Recognition of a YD repeat-containing protein by a nanobody

An exposed strand edge asks a binder for backbone hydrogen bonds in the right register, while a loop asks for side chains that match its shape and charge. This site on a YD repeat-containing protein from Pseudomonadota presents both, with greasy and charged groups close together.

The target sequence: MAEEPSGTCRYFVTYSGVKLPLRLLNELDASQLENRNTYFRGYFDDQDHLVKLQKIVYSEIEMEHRYTYQSDGRLKHAEIIDAEGEVTAMAFD

The starting nanobody: QVQLQESGGGLVQPGGSLRLSCAASGSISSFDALGWYRQDPGKGRELVALILGEDTTGYAGSVKGRFTISRDNAKNTVYLEMSSLKPEDTAVYYCNAGREVSPTHNEYFWGQGTQVTVSS

Modelled complex:
Amino acid sequence: MAEEPSGTCRYFVTYSGVKLPLRLLNELDASQLENRNTYFRGYFDDQDHLVKLQKIVYSEIEMEHRYTYQSDGRLKHAEIIDAEGEVTAMAFD
Amino acid sequence: QVQLQESGGGLVQPGGSLRLSCAASGSISSFDALGWYRQDPGKGRELVALILGEDTTGYAGSVKGRFTISRDNAKNTVYLEMSSLKPEDTAVYYCNAGREVSPTHNEYFWGQGTQVTVSS
């Protein structure tokens, strides 16, 4: 069950890489969002780990990932939610 | 440029086992992510298992404990060992490989798929 993150909400143009968690790139400030139909919204915890990302297209969530981490910072769990709302939960060792 | 070819699918009874293979035409050690997806007719592809980097593995909850992903870099092959198969596992299984070429450019490669059918 997803919780609303308590950390920092930041905005980005895109992501890079093929591994999980995805690496968000080209951070945007609030004024740069006003004229954008497509961007990424990222939520970060107090250790600057990405805990949720959302791809926003025309105000709709097209893709969402949720991440949890081991105490040493390694990825523990990921939920991958597609545009239709189908959830794939992945567990990592 | 890299080609992936799956094999090892087939018809099996519930509770049975299969081993899928994904042969790559080039080195798989260059990929940052290797994985298996599956697809029912009329549905999107579902992520089943991943290798991230060299040895970090992840599994969908529906297959964890029953499926094992592995790779053999010398043979440029990725495997999916499937056991305790259920009718719900019936799907076309696809091998996928991905790598970061630059911060703004990723490459992804897909195989043609191999059918797995689990029926009593």

Numbering is sequential along each chain and follows no antibody scheme. At the start, the binder's CDR2 and nearby framework lie along the target's C-terminal stretch, A89 to D93, while CDR1 and CDR3 meet the target loop around G17, V18 and K19. Every structure and every effect on binding described here is a computed prediction, and none is a measurement. Each trial makes one substitution in the working design, the best so far.

1. G98F puts an aromatic ring in CDR3, where the glycine only grazes target V18. Versus the working design, the variant is predicted to be a much weaker binder. It has no reliable modelled pose, so its contacts cannot be read. The likely difficulty is that a ring needs room that this position lacks. Glycine stays.

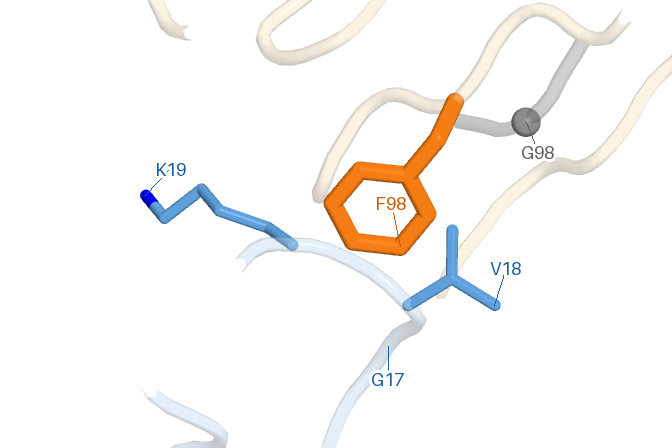
G98F beside target G17, V18 and K19, with the old side chain gray, the new one orange and target residues blue. Here and below, any dashes link polar atoms that lie close in one sampled model; only those that persist from model to model count as bonds in the text.

2. N106T changes a CDR3 asparagine that rests on target G17 and V18 and hydrogen-bonds to the G17 backbone. The change is predicted to hurt binding and is set aside. Threonine keeps only the packing on V18. Its shorter, branched side chain probably gives up the amide's polar contact without supplying anything in return.

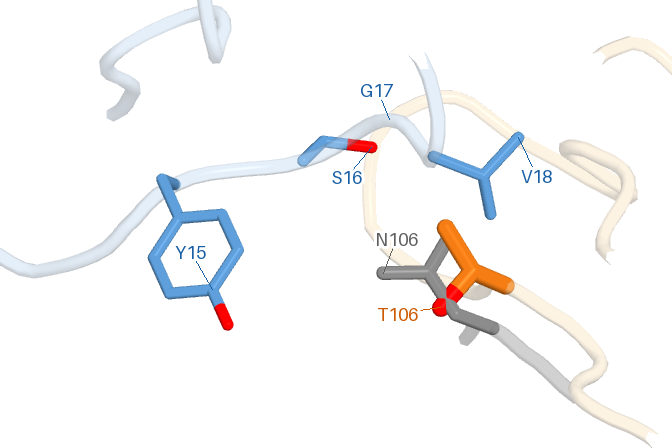
N106T with target Y15, S16, G17 and V18.

3. G58T adds a branched side chain in CDR2, where the glycine makes faint contact with target M90, A91 and F92. Relative to the working design, G58T is expected to bind far worse, and it is dropped. No dependable pose emerges. The neighboring binder residues T57 and Y59 pair backbone to backbone with the target, so a side chain between them may obstruct that close approach.

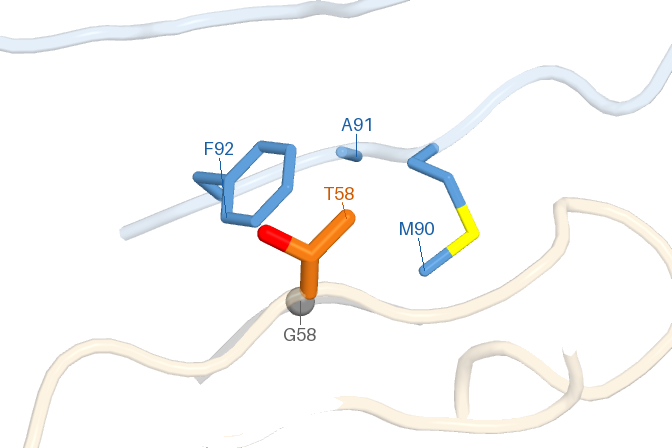
G58T laid onto the earlier design's pose, with target M90, A91 and F92.

4. D32Y replaces a CDR1 aspartate that lies against target V18 and K19. For recognition of the target, the computed effect is strongly unfavorable, so aspartate remains. The variant cannot be placed with confidence. Tyrosine both adds bulk and removes a negative charge near a lysine, and this trial cannot separate the two effects.

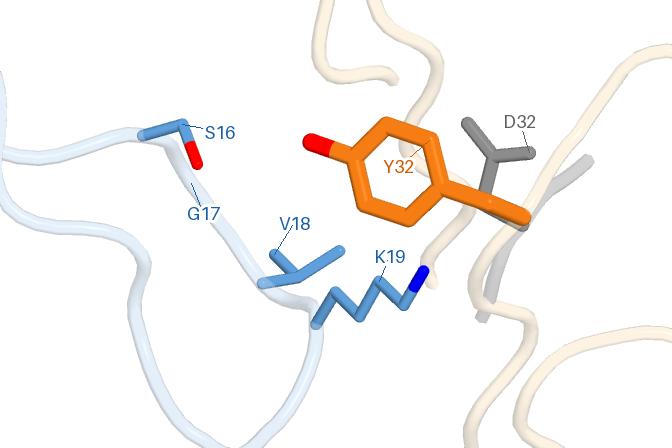
D32Y with target S16, G17, V18 and K19.

5. N106D swaps an amide for a carboxylate at the residue that bonds to the target's G17 backbone and touches G17 and V18. The resulting nanobody is predicted to be a tighter binder and becomes the working design. Aspartate keeps the V18 packing but hydrogen-bonds to target S16 instead of G17. Nearby, binder Y108 gains a bond to the V18 backbone and E100 settles against V18, while D32 leaves V18 and P103 loses its backbone bond to S16. A negative charge plausibly suits a region bearing target K19 and R23, although D106 forms no salt bridge itself.

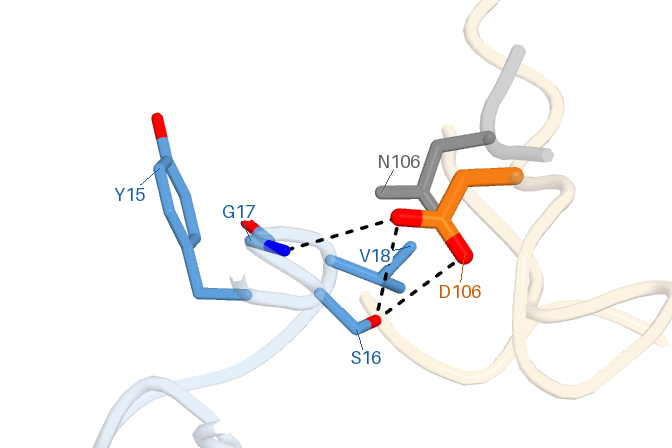
N106D with target Y15, S16, G17 and V18.

6. Y59R alters a CDR2 residue whose backbone pairs with that of target A91. On this prediction, the substitution would make binding stronger, and it joins N106D in the working design. Arginine preserves the pairing, adds a further hydrogen bond to the A91 backbone and forms a salt bridge with target D93. The gain probably comes from a long, positively charged hydrogen-bond donor reaching the acidic end of the target chain without disturbing the strand register.

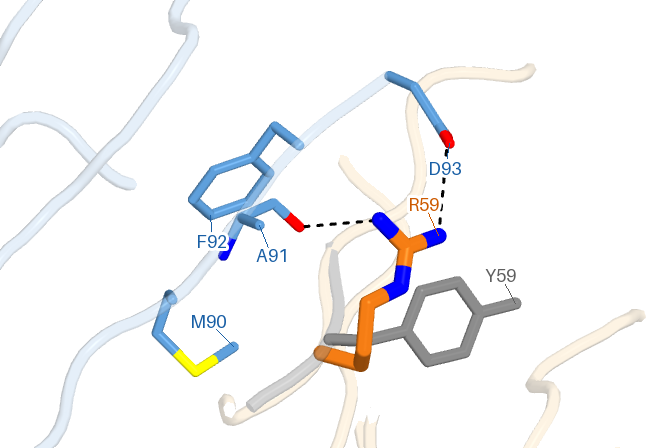
Y59R with target M90, A91, F92 and D93.

7. P103E places an acid in CDR3, where the proline just brushes target R23 and L25. Against the working design, the variant is predicted to be about an equally good binder, and proline is kept. Glutamate makes the same marginal contacts and no salt bridge with R23. Merely lying near an opposite charge seems to earn little at this fringe of the interface.

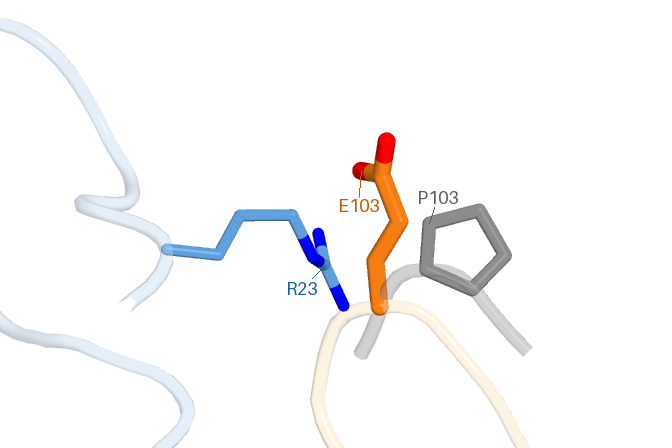
P103E with target R23.

8. Y108P removes a CDR3 tyrosine that covers target G17 and V18 and hydrogen-bonds to their backbone. The change hurts predicted binding and is not adopted. Proline retains only the V18 packing. Binder E100 loses its salt bridge with target R23 and its contact with V18, shifting toward S16 and K19, and binder A33 takes over from D32 against K19. Proline restricts the backbone and lacks an amide hydrogen, so it may reshape CDR3 beyond its own position.

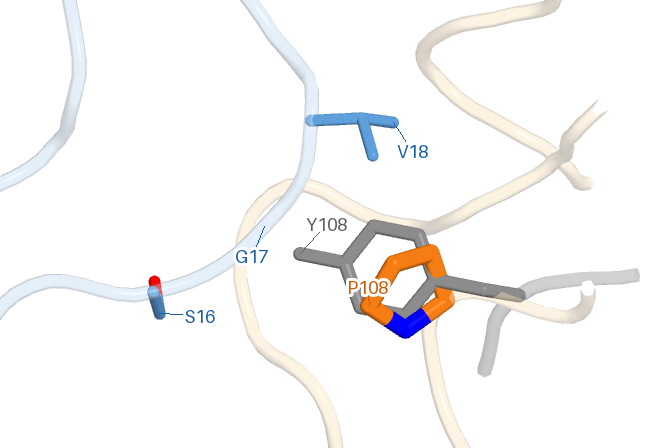
Y108P with target S16, G17 and V18.

9. Y108Q exchanges the same tyrosine, with its packing and hydrogen bonds at target G17 and V18, for a flexible amide. Relative to the working design, Y108Q is expected to bind about the same, and tyrosine stays. Glutamine scarcely reaches either residue. Elsewhere, binder E100 gains a salt bridge with target K19, P103 makes a backbone bond to R23, and A33 moves from V18 to K19, replacing D32 there. Either these shifts compensate or the tyrosine contributes less than its contacts suggest.

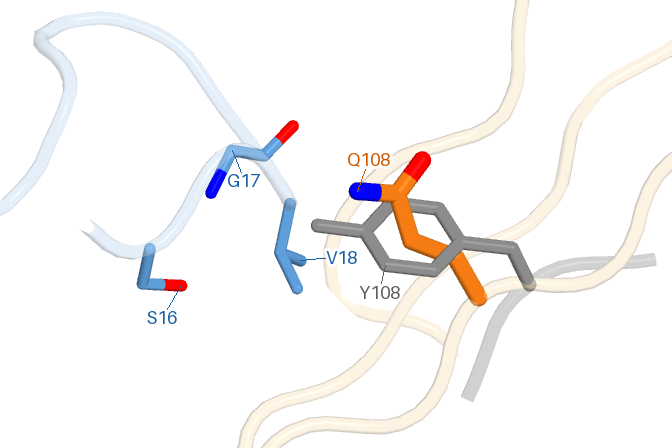
Y108Q with target S16, G17 and V18.

10. Y108A cuts the side chain lying on target G17 and V18 back to a methyl group. The computed effect on binding the target is essentially nil, and the working design is unchanged. Alanine only skims V18, and binder A33 again moves to K19 in place of D32. With no new salt bridge to compensate, the tyrosine appears dispensable. Proline's cost therefore more likely arises from the backbone than from the missing ring.

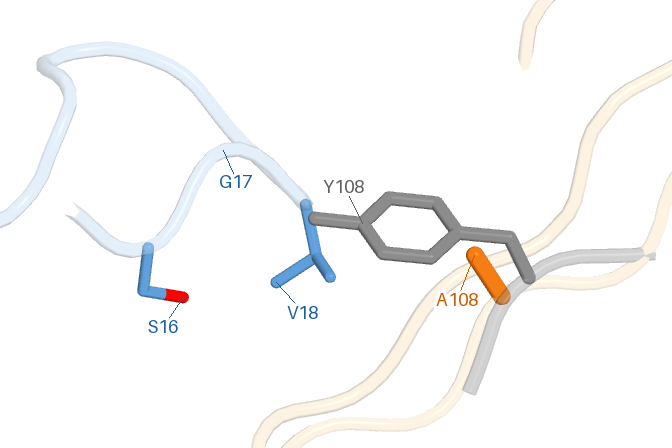
Y108A with target S16, G17 and V18.

11. G58Y introduces a large aromatic group at the glycine that passes lightly over target M90, A91 and F92. This nanobody is predicted to be a far looser binder than the working design and is discarded. Like the threonine variant, it finds no well-defined pose. A ring could in principle pack with methionine and phenylalanine, but the paired backbones probably leave it no room.

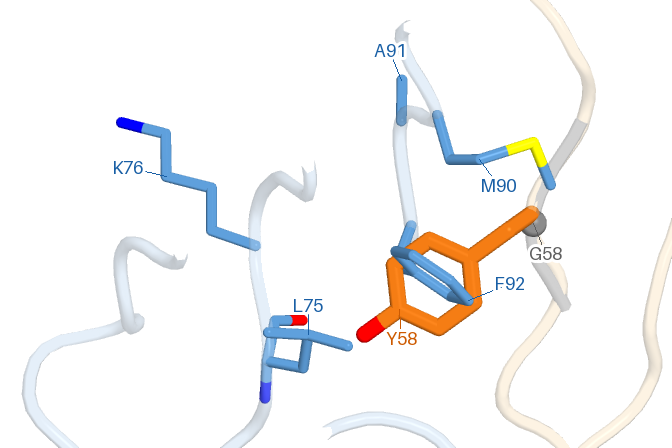
G58Y laid onto the earlier design's pose, with target L75, K76, M90, A91 and F92.

12. D106H puts an imidazole in place of the carboxylate that bonds to target S16 and rests on V18. On this prediction, binding would be weaker, so aspartate is retained. Yet histidine keeps both interactions, adds packing on S16 and G17, and restores the bond to the G17 backbone. Among other shifts, binder T57 loses a hydrogen bond to target D93, L50 trades L20 for M90, and E100 leaves V18. The local contacts do not explain the decline. Negative charge, which asparagine, threonine and histidine all lack, may matter more here than the extent of contact.

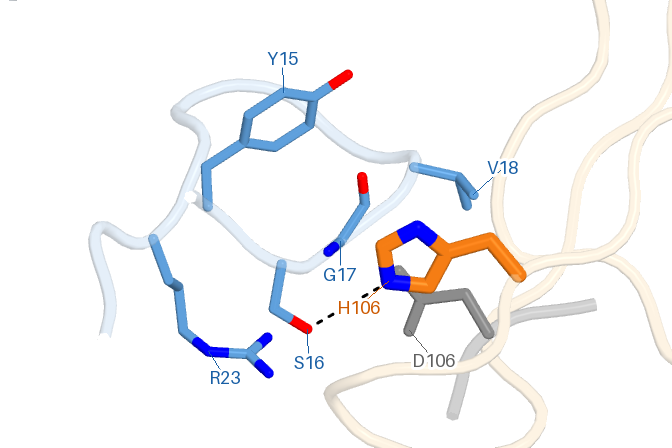
D106H with target Y15, S16, G17, V18 and R23.

13. G98W installs an indole at the CDR3 glycine that lies just within reach of target V18. Compared with the working design, the variant is predicted to be much the weaker binder, and it is not kept. Tryptophan hydrogen-bonds to target S16 and packs against V18, K19 and R23. Around it the interface rearranges: binder D32 and L52 lose K19, A33 moves from V18 to K19, Y37 bonds to the V18 backbone and L47 meets L20. Taken with the phenylalanine result, this suggests that a large ring disturbs how the target loop is seated, whatever contacts it makes itself.

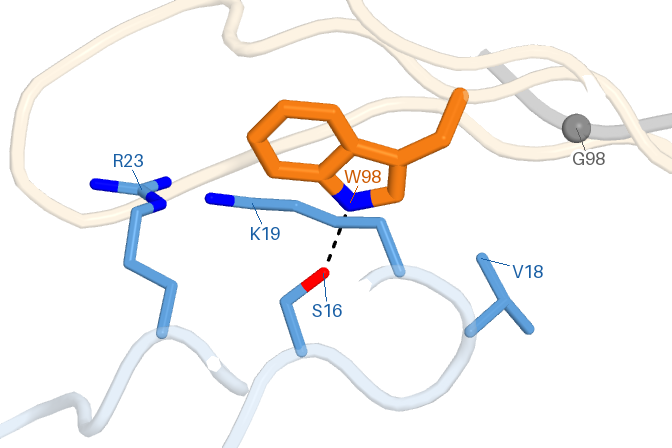
G98W with target S16, V18, K19 and R23.

14. G58A adds just a methyl group to the glycine that skirts target M90, A91 and F92. The change is predicted to hurt binding severely, and glycine stays. Once more, no trustworthy pose results. Since alanine, threonine and tyrosine all fare so poorly, the position probably needs either the clearance or the backbone freedom that glycine provides. Slight contact is evidently no sign of spare room.

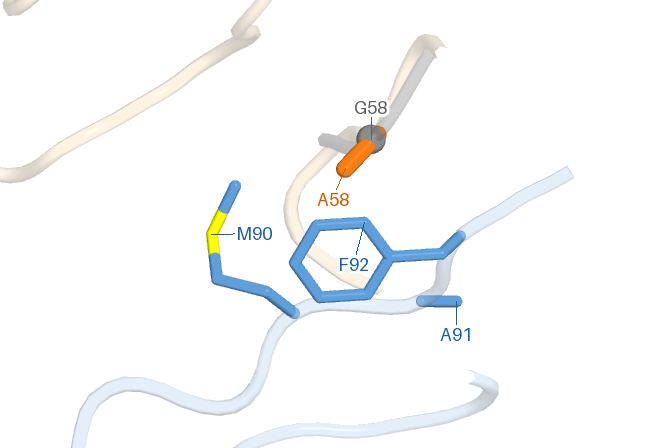
G58A with target M90, A91 and F92.

15. Y108D substitutes a short acid for the tyrosine that packs on and bonds to target G17 and V18. Relative to the working design, its predicted binding is about the same, so it is not carried forward. Aspartate has no persistent contact with the target. Binder E100 gains packing and a salt bridge with K19, and A33 shifts as it does with glutamine and alanine. Unlike position 106, this position seems to gain nothing from negative charge.

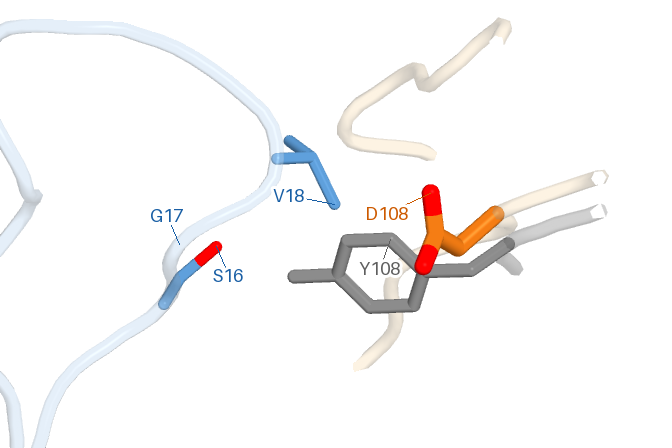
Y108D with target S16, G17 and V18.

16. T56N changes a CDR2 threonine that leans on target F92. The computed effect on binding is favorable, and the substitution enters the working design. Asparagine keeps the F92 contact, packs against target R74 and hydrogen-bonds to the D93 backbone. Binder D55 gains a salt bridge with R74 and L52 reaches L75. Binder T57 gives up one hydrogen bond to D93 but keeps its backbone pairing, and A33 moves from V18 to K19 as D32 lets go. The amide's longer reach probably helps CDR2 engage the target's R74 and L75 as well as its C-terminus.

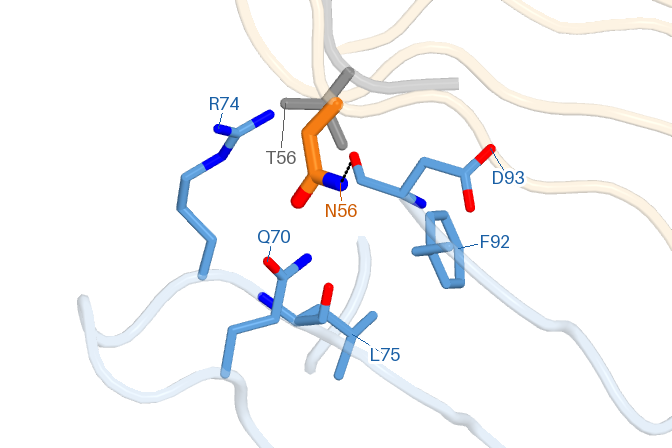
T56N with target Q70, R74, L75, F92 and D93.

The best design overall carries T56N, Y59R and N106D. It has a confidently modelled interface and is predicted to bind far better than the starting nanobody.

Its sequence: QVQLQESGGGLVQPGGSLRLSCAASGSISSFDALGWYRQDPGKGRELVALILGEDNTGRAGSVKGRFTISRDNAKNTVYLEMSSLKPEDTAVYYCNAGREVSPTHDEYFWGQGTQVTVSS

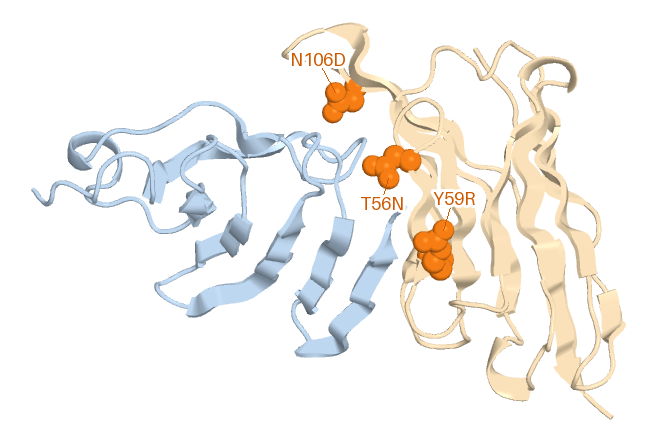
The whole final complex, with the target pale blue, the binder pale orange and the side chains that differ from the start as orange spheres.

Along the target's C-terminal stretch, the predictions favor close backbone pairing, from binder T57, R59 and G61 to target D93, A91 and A89, with glycine kept at 58. They favor polar side chains that reach specific partners: arginine at 59 for target D93, and asparagine at 56 for the D93 backbone, beside the salt bridge from binder D55 to target R74. Binder L47, L50 and L52, though never varied, supply the hydrophobic packing against target L20, L75, M90 and F92.

At the target loop, the predictions favor a compact acid at binder position 106, bonded to target S16 and backed by binder E100, which pairs with K19 and R23. Position 103 accepts glutamate without benefit, and position 108 accepts tyrosine, glutamine, alanine or aspartate. The substitutions to avoid, on these predictions, are even a small side chain at 58, large rings at 98, tyrosine at 32, threonine or histidine at 106, and proline at 108.